A histidine sits near the end of a helix in the SIS domain of KpsF, the arabinose 5-phosphate isomerase of Escherichia coli O6:H1. Its ring can both pack and hydrogen-bond, and it borders a stretch of alanines, leucines, isoleucines and threonines. This is our target site, and the binder is a 64-residue miniprotein with two helices joined by a loop.

Target sequence: VLNLIMNCKGHVILSGMGKSGHVGRKISATLASTGTPSFFIHPAEAFHGDLGMITPYDLLILISASGETDEILKLVPSLKNFGNRIIAITNNGNSTLAKNADAVLELHMANETCPNNLAPTTSTTLTMAIGDALAIAMIHQRKF

Starting binder: QTREELLEEMEFELRAAAQEKIEERAEENGRDEITDDDLFEVVKSVQELFNEYEERLKEIDKKQ

Structure prediction before any mutation:
Amino acid sequence: VLNLIMNCKGHVILSGMGKSGHVGRKISATLASTGTPSFFIHPAEAFHGDLGMITPYDLLILISASGETDEILKLVPSLKNFGNRIIAITNNGNSTLAKNADAVLELHMANETCPNNLAPTTSTTLTMAIGDALAIAMIHQRKF
Amino acid sequence: QTREELLEEMEFELRAAAQEKIEERAEENGRDEITDDDLFEVVKSVQELFNEYEERLKEIDKKQ
């Protein structure tokens, strides 16, 4: 994971749907403000023609809690065809997204036994905390 | 403690832990020596704290 980001010659581009999109936007802003060139692209906008904004030197971080989000998965064939490397952030290391990624940040959550079934909200909180850890690790790496 | 208060505490504490634990590793290893192994250990620690909060949320839901 850290090696892919350190070796990236372009931008670290984050993408995700819904609440994963909100987390992706925050992670990209934190990375950019801490010296890692980064931006967010919405999966639907990327699919409709914004792929021209993605260069072969860019690294993609794709966020999907299930790893089966259709809008995210639609990007993968084009990214792989252009040679872009992919980091997946997902709760499911056996998902379609994870199997097609070059590296996976898998969140090892216990069973979702909460009666209210608020998994997306709690998963988002964990993912944001992990994104913070990643950004801070990159601050230290970039200083040298 | 309300459910909403616990959720707010969880968000604050998880994010604080992630930041603090990465910084501790950087200090112990020197500024240039954050490895993937260090990152994964921080992830594991944060996930353990997350699991504790989920258990507390389950206890609140059972009582109310």

Nothing here has been tested at the bench; every structure and every change in binding is a computer prediction.

At the start, the binder's first helix runs along the target from L118 to H140, with binder R15 forming a salt bridge to target D132. The loop meets target H140, Q141 and F144, and the second helix covers target L2, L105, I130 and their neighbours. Each round makes one or more swaps in the best design so far.

What is the verdict on R3T/E23L/I34T: tighter, looser or the same? About the same, in the prediction, so the starting design stays. In the first helix, T3 still meets target L118, while L23 gives up a hydrogen bond to target H140 and lies against I136 and H140. In the loop, T34 keeps the backbone hydrogen bond to target Q141 but loses isoleucine's packing against L2, A137 and H140.

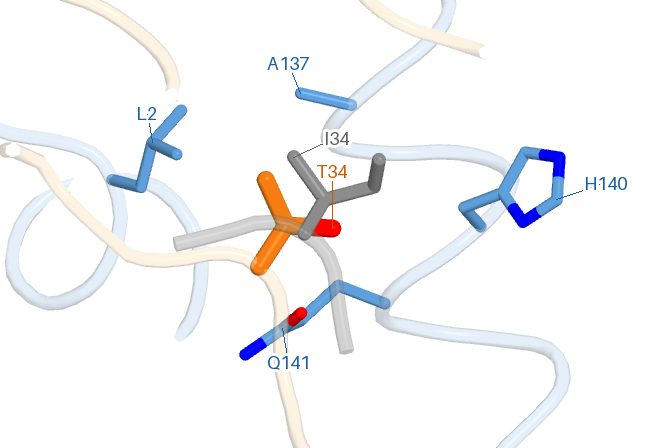
I34T, with the old side chain in gray, the new one in orange, and target L2, A137, H140 and Q141 in blue. Here and below, any dashes link polar atoms that lie close in one sampled model; the description keeps to bonds found in a majority of the models.

Does R3W/I34T reduce affinity for the target? Yes, predicted affinity falls, and the swaps are dropped. Tryptophan touches target L118 as arginine did, and T34 sheds the same packing as before. That loss may be a cost that the other swaps offset in the first round, though the tryptophan could also be responsible.

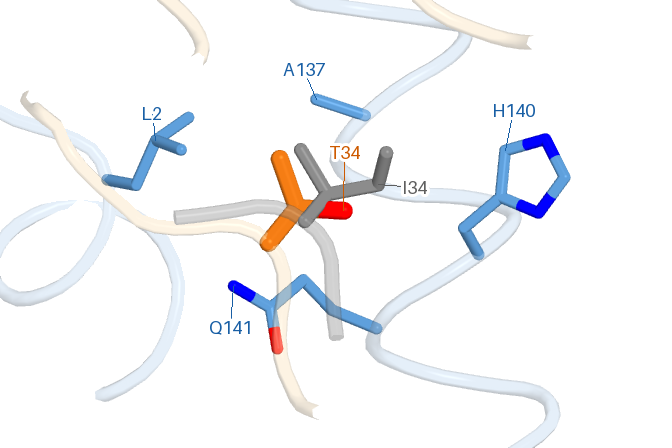
I34T beside target L2, A137, H140 and Q141.

True or false: R3L/D32Q binds about as well as the best design so far? True, as modelled, so neither swap is kept. Leucine is yet another side chain that can rest on target L118. In the loop, Q32 only grazes target F144, but binder E33 picks up that contact, which may compensate.

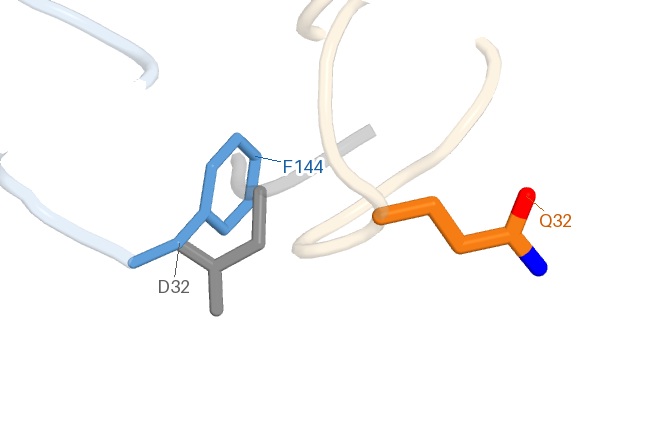
D32Q near target F144, with the old binder overlaid on the new pose.

How does binding fare with Q19W/I22F/F50L? It is predicted to be badly impaired, and the binder can no longer be placed reliably. Before the swaps, first-helix Q19 and I22 meet target I136, with I22 also against A133 and A137, while second-helix F50 covers target M109, T122 and L126. The new rings may crowd the target helix, but this round cannot single out a cause.

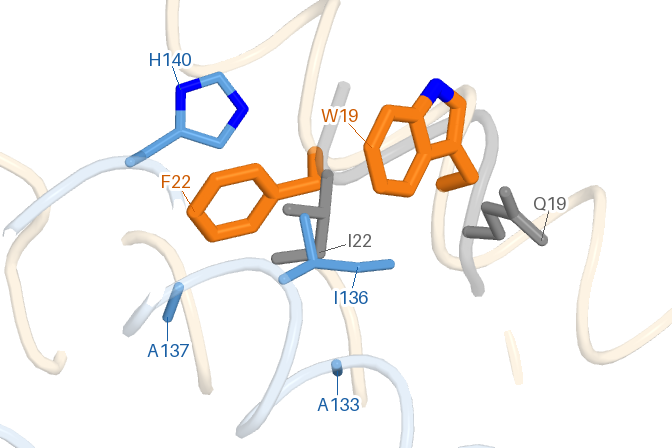
I22F and Q19W with target A133, I136, A137 and H140.

Is the effect of D32V/T35F/V46W on affinity positive, negative or null? Negative, by the calculation. In the second helix, W46 spreads from valine's contact with target I130 onto L126, A129 and A133. In the loop, V32 adds contact with target H140, and F35 hardly reaches target L2. Meanwhile binder E11, R15 and I22 each lose some packing, suggesting that the bulky tryptophan makes room at the first helix's expense.

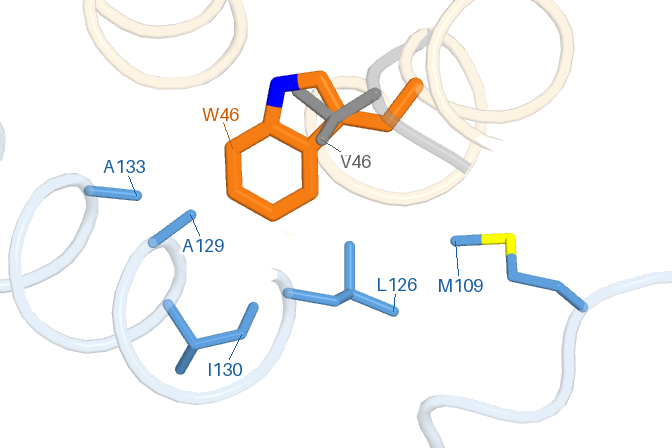
V46W among target M109, L126, A129, I130 and A133.

Tighter, looser or the same with R31G/F50Y/K58R? Predicted binding is about the same, and we still have the starting design. Tyrosine keeps phenylalanine's packing, and its hydroxyl allows a hydrogen bond to the backbone of target A110, without evident benefit here. Loop position 31 only brushes target F144, and second-helix position 58 has no lasting contact before or after.

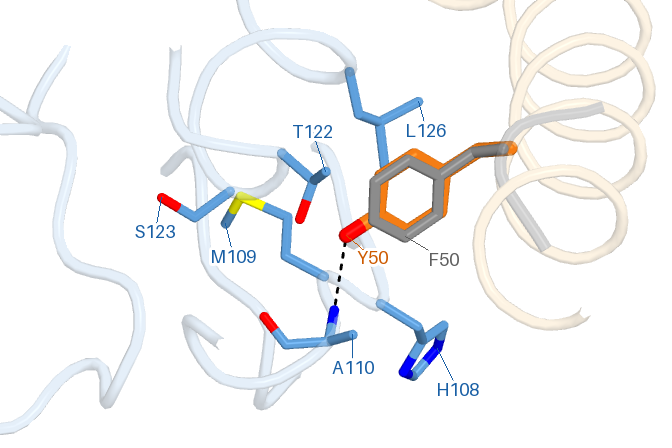
F50Y with target residues including M109, A110, T122 and L126.

Does D36E/F50Y reduce affinity? No, it raises predicted affinity, and both swaps carry forward. At the start of the second helix, D36 hydrogen-bonds to the backbone of target V1 and L2. Glutamate, one carbon longer, also reaches the backbone of target N3 and packs against V1 and L2. Y50 again bonds to target A110, but since that brought no clear gain in the previous round, E36 looks the likelier contributor.

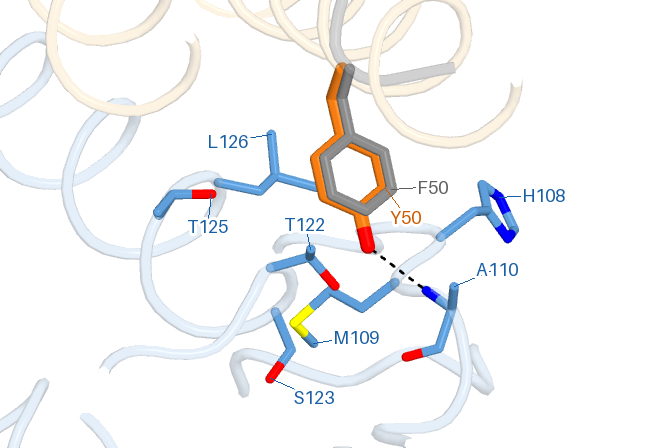
F50Y shown against target M109, A110, T122, L126 and their neighbours.

Is it true that I34V/Y50T and the best design so far bind about equally? Yes, they are computed to be about equal, and the swaps are set aside. V34 loses target L2 but still packs against A137 and H140, which the similarly shaped, more polar threonine did not. T50 gives up the ring's packing and the bond to target A110, so an aromatic residue seems dispensable there.

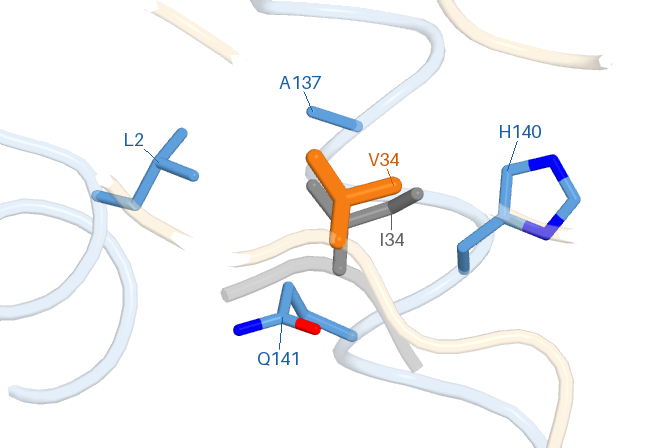
I34V beside target L2, A137, H140 and Q141.

What happens to binding with E36D alone? It is slightly impaired in the prediction, so E36 stays. The shorter aspartate loses the hydrogen bond to target N3 and the packing against L2. The charge is unchanged, which points to reach as glutamate's modest advantage.

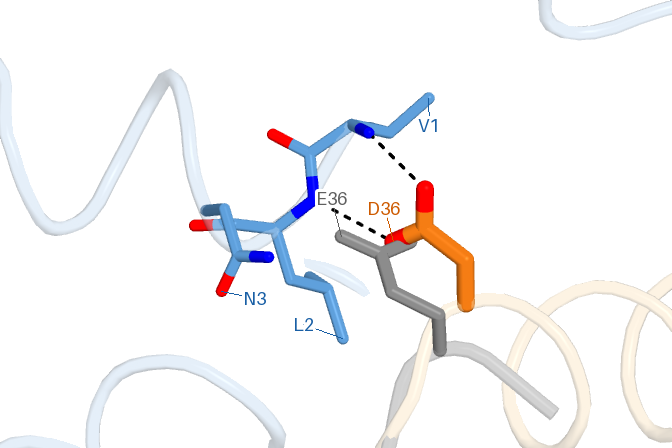
E36D next to target V1, L2 and N3.

Is I22Q/Q47L/E54Y positive, negative or null for affinity? Strongly negative, as predicted, with no trustworthy bound arrangement. I22Q puts a polar amide where isoleucine lay on nonpolar target A133, I136 and A137. In the second helix, the swaps replace Q47, which bonded to the backbone of target H108, and E54, which bonded to target T122. Any of these could contribute.

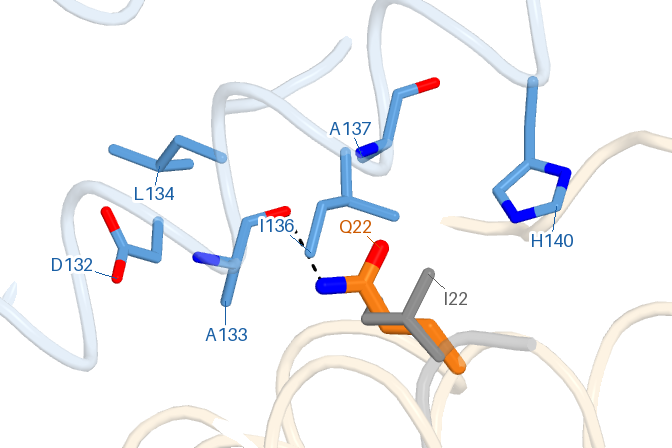
I22Q with target residues including A133, I136 and A137.

What is the call on V46M/E54T: tighter, looser or the same? Much the same in the model, so neither is adopted. M46 touches target A129 as well as I130, and its flexible chain may fit more easily than a rigid tryptophan. T54 loses glutamate's contacts with target A110 and T122, which suggests that they are not essential.

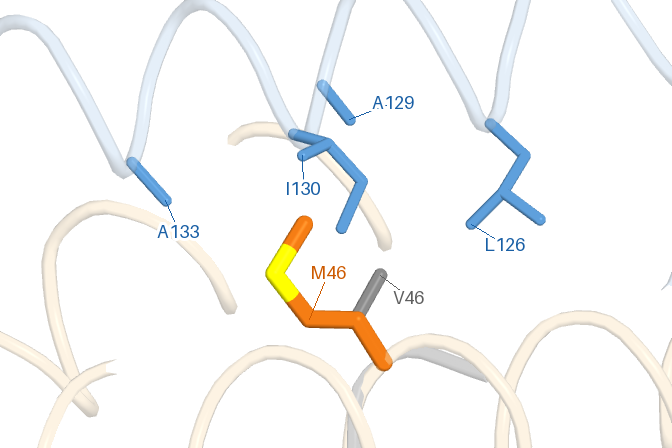
V46M among target L126, A129, I130 and A133.

Does I34E reduce affinity? Yes, predicted affinity drops sharply, and the binder finds no dependable position on the target. This time a single swap is responsible. Isoleucine nestles among target L2, A137 and H140, and burying a carboxylate there probably means stripping away its water for little return.

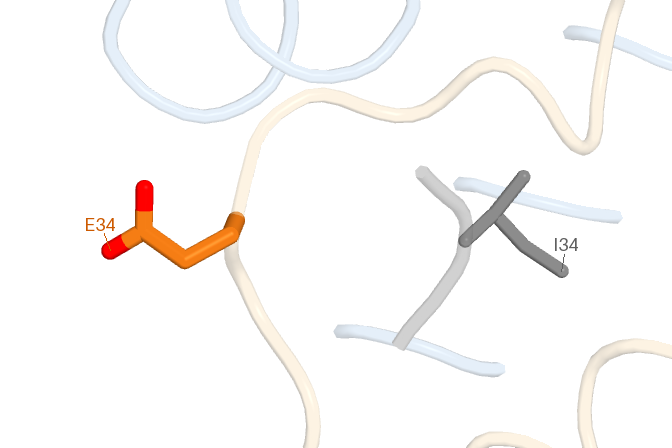
I34E, with the old binder overlaid on the new pose.

True or false: L39F binds about as well as the best design so far? False; it is predicted to bind slightly better, and it is kept. This second-helix leucine touches target V1, L2 and L134. Phenylalanine lets go of target V1 but adds L105 and A133, while binder F40 picks up target V1. The larger ring appears to fill this hydrophobic patch more completely.

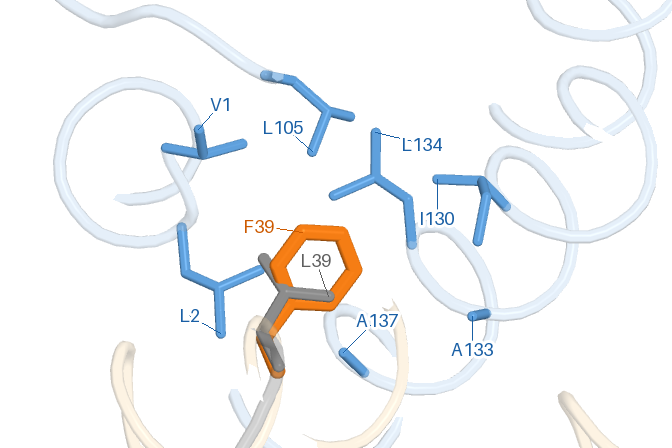
L39F with target residues including L2, L105, A133 and L134.

How does E36T/F39W/V43H affect binding? The prediction is severe impairment, with no credible complex to inspect. Threonine lacks glutamate's reach toward the start of the target chain, tryptophan may overfill the space around binder position 39, and histidine brings a polar ring to where second-helix V43 met target L105 and I130. Their shares of the damage cannot be separated.

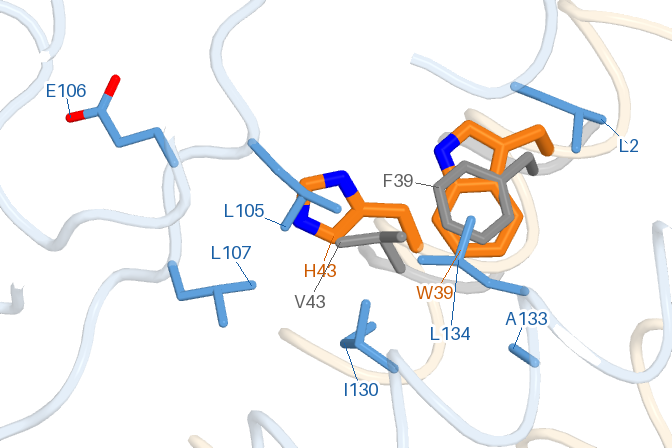
F39W and V43H with target residues including L2, L105, I130 and L134.

Is the effect of I34L/T35I positive, negative or null? Roughly null, by the calculation, so the loop stays as it is. Like valine, L34 loses target L2 while retaining A137, H140 and the backbone bond to Q141. I35 only skims target L2, as threonine did. Binder position 34 seems to accept several aliphatic shapes.

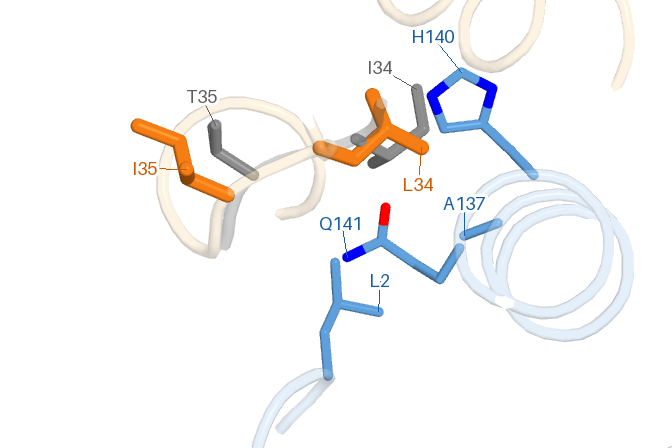
I34L and T35I beside target L2, A137, H140 and Q141.

Does E33P/N51L come out tighter, looser or the same? Slightly tighter in the prediction, and both swaps carry forward. In the loop, E33 scarcely touches target Q141, whereas P33 rests against target F144. Proline often sits well on an aromatic ring and may also stiffen the loop. Second-helix position 51 only brushes target H108 either way, so proline is the more visible explanation, though it is not tested alone.

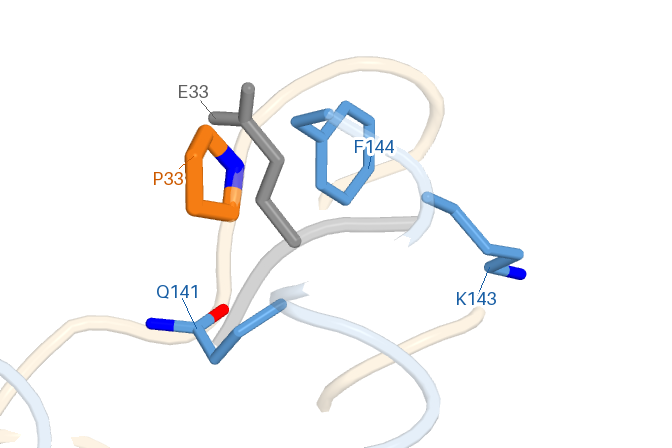
E33P near target Q141, K143 and F144.

Does R31G reduce affinity? No, computed affinity stays about where it is, and the arginine remains. Both residues make only glancing contact with target F144. Some contacts shift elsewhere, but removing the whole side chain with so little effect suggests that it contributes little to the interface.

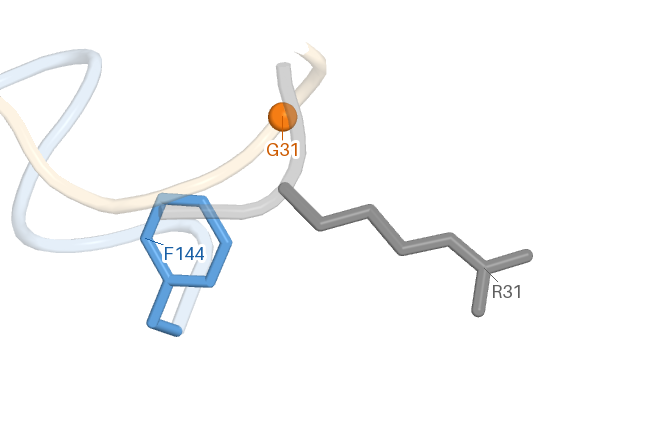
R31G near target F144.

Is it true that L7E/Q19R/D32N binds about as well as the best design so far? No, it is predicted to bind better, and all three swaps are kept. Binder position 32 trades a faint touch on target F144 for a backbone hydrogen bond to H140. In the first helix, R19 lies on target I136 as glutamine did, and position 7 stays at the fringe, near target T121 instead of T122. The new bond may help, but V32 and D32 also make it in variants that do not improve, so the contacts do not fully explain the gain.

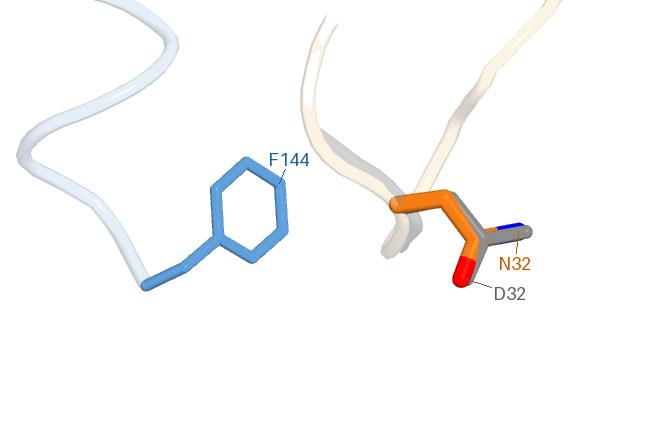
D32N near target F144.

What becomes of binding with R3Y/E11L/D61M? It is essentially unchanged in the model, and the swaps are left out. Y3 packs against target L118, which arginine now only grazes, and first-helix L11 takes over glutamate's contact with target T125. Position 61, late in the second helix, remains without a stable partner. Extra hydrophobic surface at these spots seems to offer little.

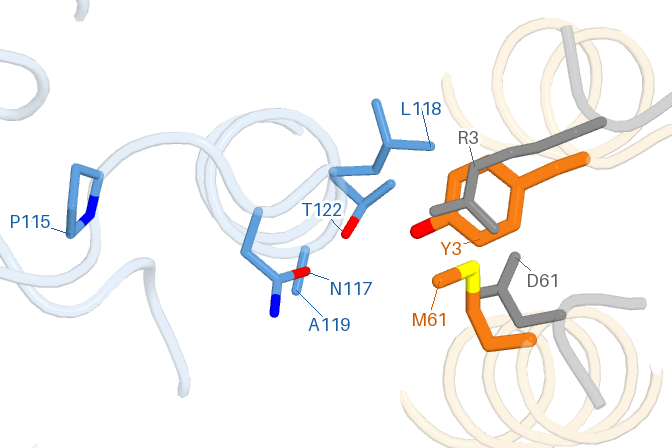
R3Y and D61M, with target P115, N117, L118, A119 and T122.

The best design overall carries L7E/Q19R/D32N/E33P/D36E/L39F/F50Y/N51L. It is predicted to bind far better than the starting design, and its interface is modelled with confidence.

Final binder: QTREELEEEMEFELRAAAREKIEERAEENGRNPITEDDFFEVVKSVQELYLEYEERLKEIDKKQ

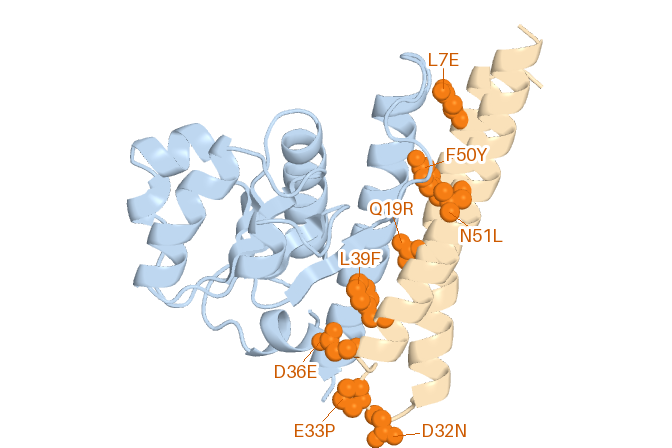
The final complex, with the target in pale blue, the binder in pale orange, and side chains that differ from the start as orange spheres.

So what does this target want? The predictions favor an aliphatic side chain at binder position 34, against target A137 and H140, with isoleucine also reaching L2. They favor glutamate over aspartate at 36, for the backbone of target V1 to N3, and phenylalanine over leucine at 39, for the patch around target L2, L105, A133 and L134. Each of those two preferences is slight but supported by a single swap. In the loop, N32 and P33 belong to favored combinations, although neither has been isolated.

Around these, the modelled interface keeps hydrophobic binder residues M10, L14, A18 and I22 along the target helix, with F40, V43 and V46 over target L105 and I130. Binder R15 pairs with target D132, and binder Q47 bonds to the backbone of target H108. Binder positions 3, 31 and 50 appear more forgiving.

The clearest thing the predictions disfavor is a negative charge at binder position 34. With less certainty, because the swaps come in groups, they also argue against threonine there, against bulky rings or polar side chains at 22 and 43, and against tryptophan at 39 or 46. On this largely nonpolar surface, they favor side chains that fill the available space without crowding it.